# Mutational analysis of a nanobody designed against a Microbacteriaceae thioesterase

The target is a thioesterase from Microbacteriaceae, possibly a single domain of the protein.

Target sequence: MNNGAYLANLDHARQELVVRTGLWKRMRDAGMYPVVGAQTIAYRKSLKLGQRYVIESRFLGLDDRAAYLEQRFVVDGEVFARAYVQGRFLYDRGGTVPMDELSRVSGMDPATHPIPAWLHDWAAQIRLPGTRTPTPSTWD

Starting nanobody, numbered sequentially like the target: EVQLVESGGGLVQAGGSLGLSCSASGLTVRNYVMGWYRQAPGKQREFVARIYPDGHTTYADTVKGRFTISRDNAKNTVYLQMNSLKPEDTAVYYCSSFLFFGPIYWGQGTLVTVSS

The two are predicted to dock like this:
Amino acid sequence: MNNGAYLANLDHARQELVVRTGLWKRMRDAGMYPVVGAQTIAYRKSLKLGQRYVIESRFLGLDDRAAYLEQRFVVDGEVFARAYVQGRFLYDRGGTVPMDELSRVSGMDPATHPIPAWLHDWAAQIRLPGTRTPTPSTWD
Amino acid sequence: EVQLVESGGGLVQAGGSLGLSCSASGLTVRNYVMGWYRQAPGKQREFVARIYPDGHTTYADTVKGRFTISRDNAKNTVYLQMNSLKPEDTAVYYCSSFLFFGPIYWGQGTLVTVSS
């Protein structure tokens, strides 16, 4: 399986999670939708053509800006790949959803659903400036 | 590779009707959240209509009762029927698709001009 196929399958698994938990309906009614802001994936073992696997998906928690998910490709109870996903929320009308609205819609609270410290550090390191800030391409 | 191709845009008189189509490839319309957005010159892109995988639809208040989103899963195509068109409906109309917590795909857009 090529790297693009891993990410596409993870996208579908997140859709299933959001539908199964009822989150998509709550977001729809609130006029908001979730997008991927950033993600990371580590590959341990290659999936072969026709190999049976499952994707395990779970919400990890929130920080002040985003929700975080963990996803795993699993074959016979063994992890073959693992991903972490930063999900951001946007209004249909435009603009970023504030955390108090996200907490209300998701039923999660940063205080009771904290993310691991390393994930917080990762999110800080990979963050790009907002689109209103010029971000010219340079190599340092 | 996901592609969304809009068609059906053009010039129409106020009070008239126009049907837009969005032909999708690289995804199955039945499984995606499909939608229409529009952008008038000098304005922000705004939501028009959305159809969810379960068939539920939502509309912007400005078009409710006049516009209808639908899909034909066999043709992998999404439609926007626009009735009782007004000059303020003049915009470039974009087809969109996404999975929740996934990438958003956009079409190239089709221009709708409503003349008085």

Nothing here is measured experimentally; all structures and binding effects are computational predictions.

## Y52Q

Binder Y52, in CDR2, packs against target W24 and R28. Y52Q is predicted to make for a far worse binder than the starting design. The variant has no reliable pose, so its contacts are unknown. A long, flexible amide may sit poorly beside these residues.

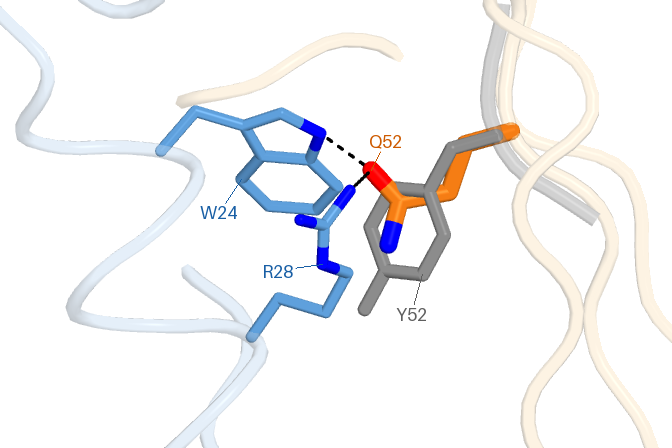
Y52Q near target W24 and R28, with the old side chain gray, the new one orange and target residues blue. Here and below, any dashes link polar atoms that lie close in one sampled model; the text counts only contacts that most of the models share.

## R50M

Binder R50, also in CDR2, forms a salt bridge with target D92. If the binder takes on R50M, its engagement is expected to be severely impaired. No dependable complex emerges, plausibly because neutral methionine leaves the carboxylate without its partner.

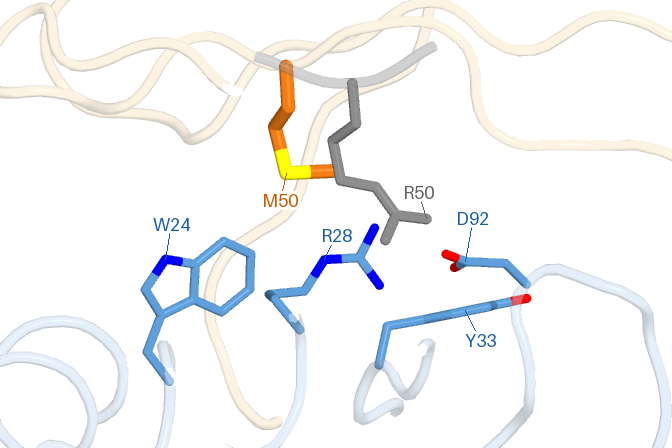
R50M with target W24, R28, Y33 and D92.

## F101W

In CDR3, binder F101 packs against target R14, V18, P34, F59, L69, G87 and F89, and its backbone hydrogen-bonds to R14 and the P34 backbone. The F101W variant is predicted to be a better binder than the starting design and becomes the incumbent.

Tryptophan gives up the V18 contact and the P34 hydrogen bond, but reaches target V35, V36, A67 and V85 and hydrogen-bonds to the R88 backbone. The larger ring probably fills this hydrophobic pocket more completely, while its NH supplies a donor that phenylalanine lacks. Nearby, binder V33 gains target W24 and binder F100 gains F89. Binder F98 shifts from target Y33 to P34, while binder D54 and I104 lose their packing on W24 and Y33, respectively.

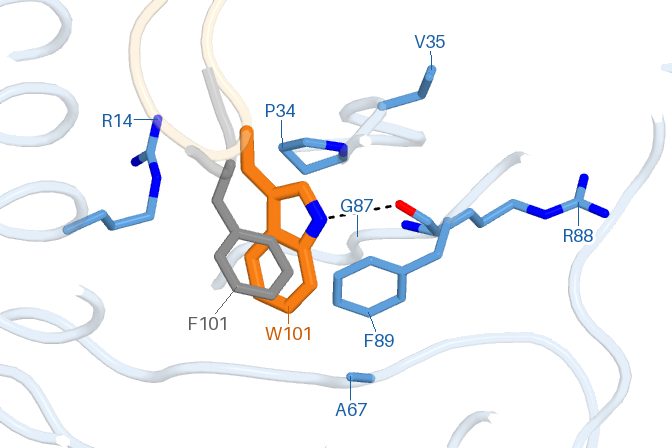
F101W with target R14, P34, V35, A67, G87, R88 and F89.

## P103E

Binder P103, in CDR3, only grazes target D11. Carrying P103E, the binder is expected to attach less firmly than the incumbent. The glutamate's backbone does hydrogen-bond to D11, but placing like charges together and losing proline's rigidity may outweigh that gain.

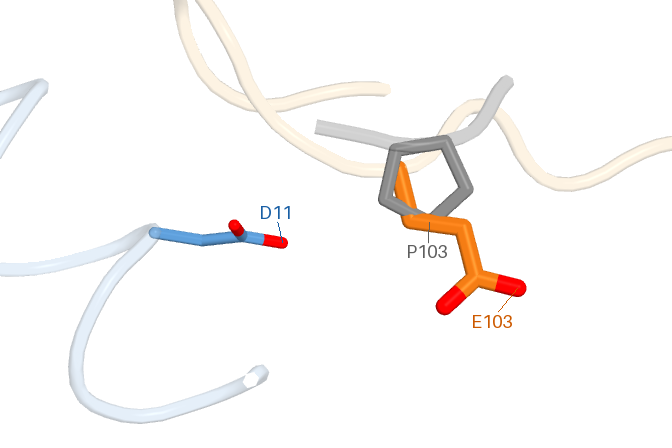
P103E beside target D11.

## D54I

In the incumbent, binder D54 of CDR2 forms a salt bridge with target R28. The D54I variant is predicted to bind far less tightly. It yields no trustworthy pose. Isoleucine cannot pair with arginine, and its branched side chain may also strain the loop.

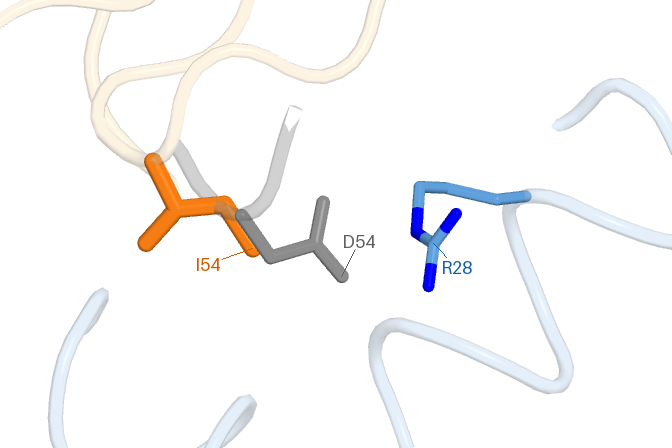
D54I beside target R28.

## L99E

Binder L99, in CDR3, rests against target D11, H12 and Q15. Swap in L99E and the binder ends up much weaker in the prediction, with no convincing placement on the target. The likely cause is the exchange of nonpolar packing for a negative charge next to D11.

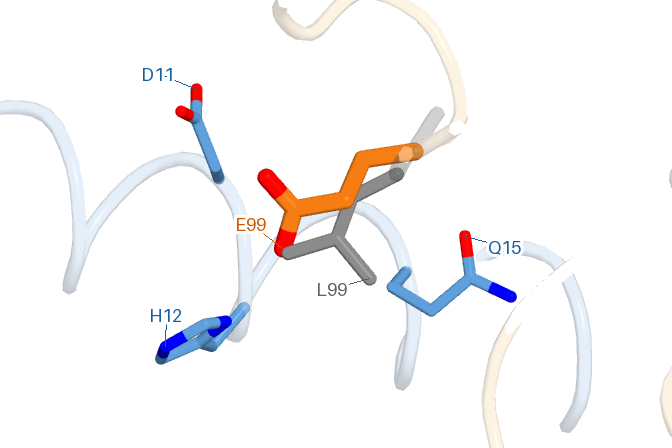
L99E with target D11, H12 and Q15.

## F100Y

Binder F100, in CDR3, packs against target R14, V18, W24, M27, P34 and F89, with hydrogen bonds from its backbone to R14 and Q15. F100Y makes for a far worse predicted binder, and the complex cannot be modelled with confidence. Since only a hydroxyl is added, this largely nonpolar site seems to lack either the room or a partner for it.

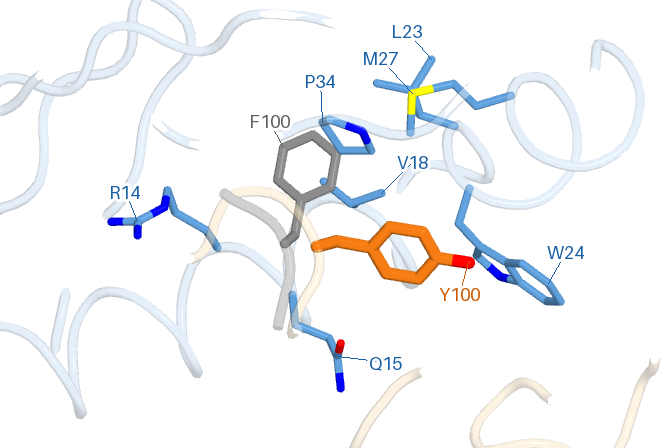
F100Y with target R14, Q15, V18, L23, W24, M27 and P34.

## R50W

Binder R50 still pairs with target D92 in the incumbent. With R50W, the modelled engagement is badly impaired. No credible pose is found. Like methionine, tryptophan lacks the positive charge, which suggests that bulk cannot replace the salt bridge.

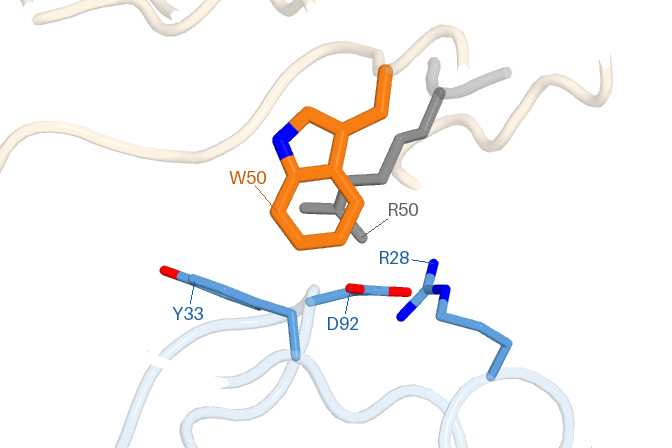
R50W with target R28, Y33 and D92.

## D54H

This mutation again replaces binder D54, the salt-bridge partner of target R28. The D54H variant is predicted to be a far worse binder than the incumbent, and its position on the target is unresolved. Histidine and isoleucine are both bulkier than aspartate and neither is acidic, so size, charge or loop geometry could be responsible.

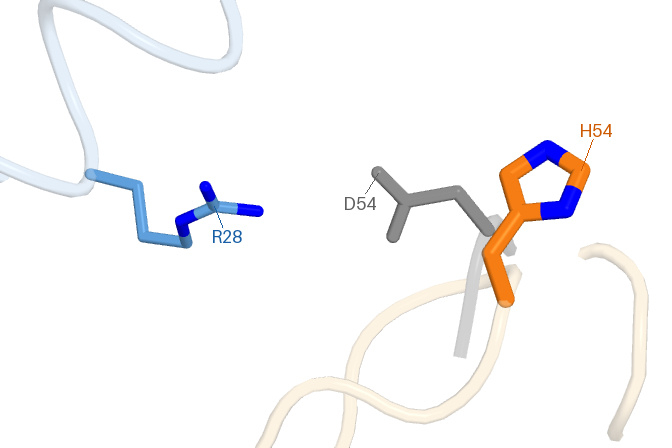
D54H beside target R28.

## T58W

Binder T58, in CDR2, packs against target R28. Carrying T58W, the binder is expected to attach less firmly. The tryptophan trades R28 for packing on target G31 and a hydrogen bond to D92. Meanwhile, binder W101 gains target L23 and binder F100 loses F89. The large ring may nudge CDR3 out of its best fit, although the contacts do not settle this.

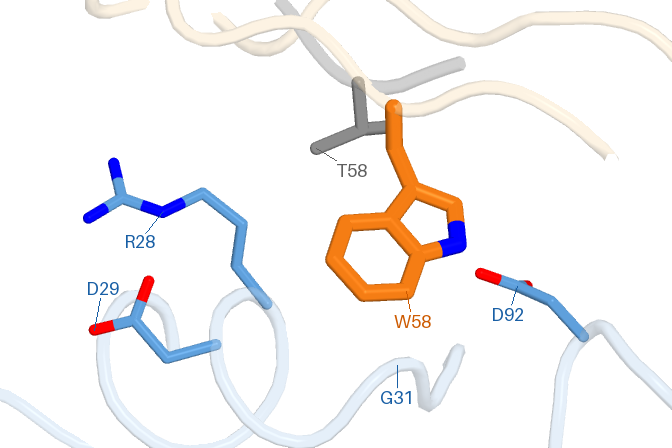
T58W with target R28, D29, G31 and D92.

## G102S

Binder G102, in CDR3, lies in marginal contact with target D11, R14 and V36. The G102S variant is predicted to bind more tightly than the incumbent, and it is carried forward together with F101W.

Serine packs against target D11. Elsewhere, binder Y32 gains a hydrogen bond to target H12, binder R50 packs on Y33, and binder F100 reaches F59. A small side chain may fill a gap and steady the loop, helping its neighbours settle.

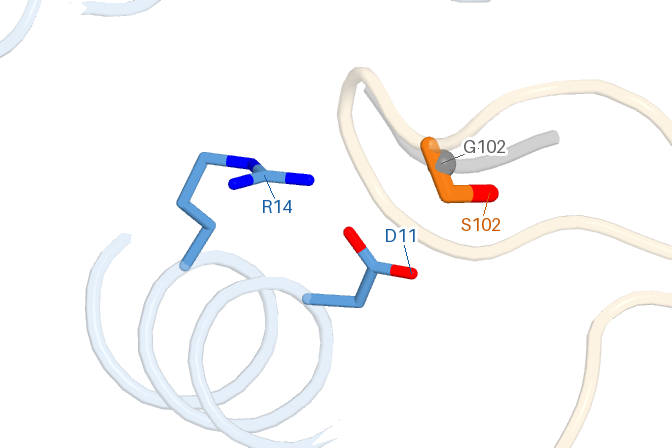
G102S with target D11 and R14.

## R50N

Binder R50 now both pairs with target D92 and packs on Y33. Swap in R50N and the binder is predicted to end up far weaker, with no reliable pose. Asparagine is polar but short and neutral, so this position appears to need arginine's charge, probably along with its reach.

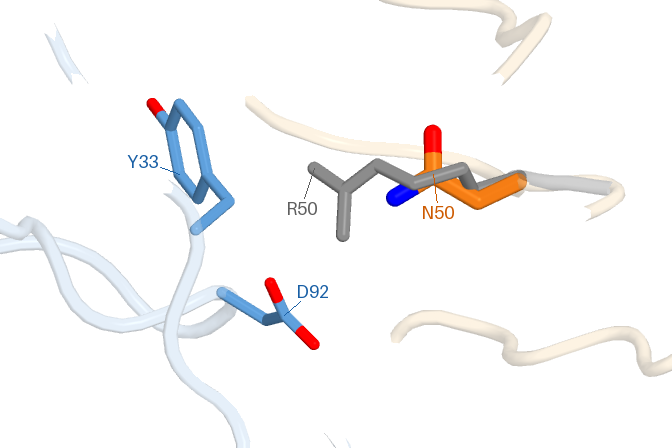
R50N laid onto the earlier design's pose, with target Y33 and D92.

## S102D

Binder S102 packs against target D11. S102D is predicted to make for a much worse binder. No well-defined complex results, but repulsion from D11 is a reasonable explanation, consistent with the acidic mutations at binder positions 99 and 103.

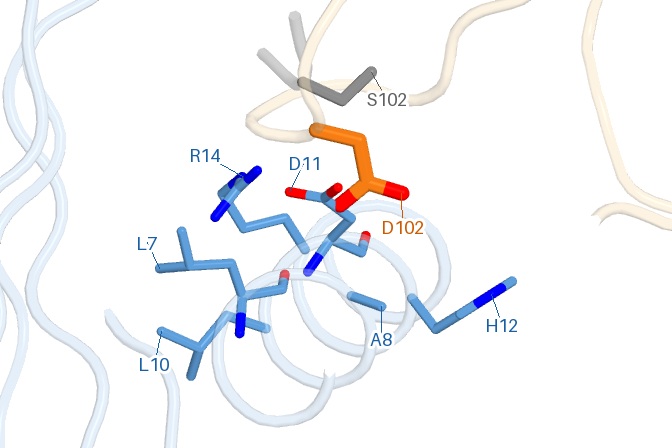
S102D laid onto the earlier design's pose, with target L7, A8, L10, D11, H12 and R14.

## Y52S

Binder Y52 still packs against target W24 and R28. If the binder takes on Y52S, its engagement is expected to be enhanced, and this variant becomes the incumbent.

Serine makes only slight contact with W24. Binder F98 now packs on W24 and binder H56 hydrogen-bonds to R28, while the salt bridge from binder D54 to R28 is lost. A small residue may free space for this rearrangement in a way that glutamine does not, although Y52Q is assessed in a different background. Neither the tyrosine ring nor the D54 salt bridge appears indispensable.

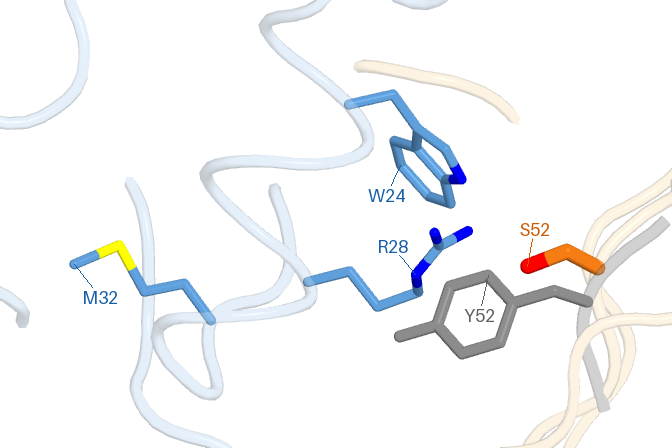
Y52S with target W24, R28 and M32.

## W101F

Binder W101 occupies the pocket lined by target P34, V35, V36, F59, A67, L69, V85, G87 and F89, and hydrogen-bonds to the R88 backbone. The W101F variant is predicted to be a far worse binder than the incumbent. No secure pose remains. The reversion supports the inference that the indole's size and hydrogen bond matter, even with both serines present.

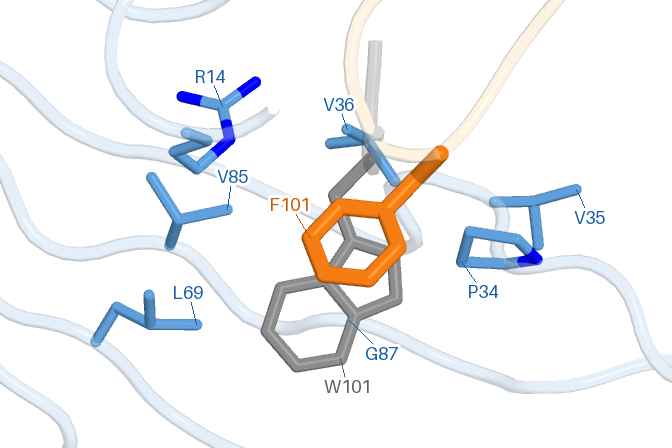
W101F with target R14, P34, V35, V36, L69, V85 and G87.

## F100M

Binder F100 now packs against target R14, Q15, V18, W24, M27, P34, F59 and F89. Carrying F100M, the binder is expected to attach far less firmly, and its pose is uncertain. Together with F100Y, this suggests that the site needs a flat, rigid, nonpolar ring, and that hydrophobicity alone is insufficient.

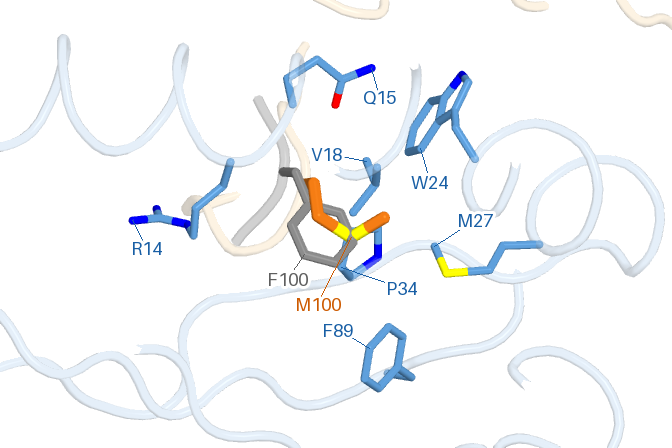
F100M with target R14, Q15, V18, W24, M27, P34 and F89.

## Y52S + F101W + G102S

The best design overall carries Y52S + F101W + G102S. It is predicted to bind far better than the starting nanobody, and its interface is modelled with confidence.

Final sequence: EVQLVESGGGLVQAGGSLGLSCSASGLTVRNYVMGWYRQAPGKQREFVARISPDGHTTYADTVKGRFTISRDNAKNTVYLQMNSLKPEDTAVYYCSSFLFWSPIYWGQGTLVTVSS

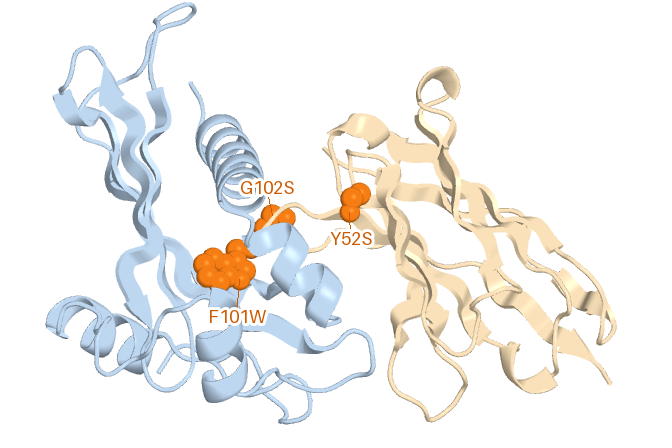
The final complex, with the target pale blue, the binder pale orange and side chains that differ from the start as orange spheres.

## What the target wants from a binder

The predictions favor an interface centred on CDR3. Binder position 101 calls for tryptophan, which fills the hydrophobic pocket and bonds to the target R88 backbone. Position 100 calls for phenylalanine against target V18, W24, M27 and P34, with neither tyrosine nor methionine an adequate substitute. Along the target helix bearing D11, the favored binder residues are leucine at 99, serine at 102 and proline at 103.

In CDR2, the predictions favor arginine at 50 to pair with target D92, and a small serine at 52, which seems to let binder F98 and H56 engage target W24 and R28. Aspartate at 54 and threonine at 58 fare better than the bulkier replacements tried, though these comparisons come only from designs that still carry Y52. The main things to avoid are acidic side chains near target D11, loss of the positive charge facing D92, and added bulk at binder positions 54 and 58.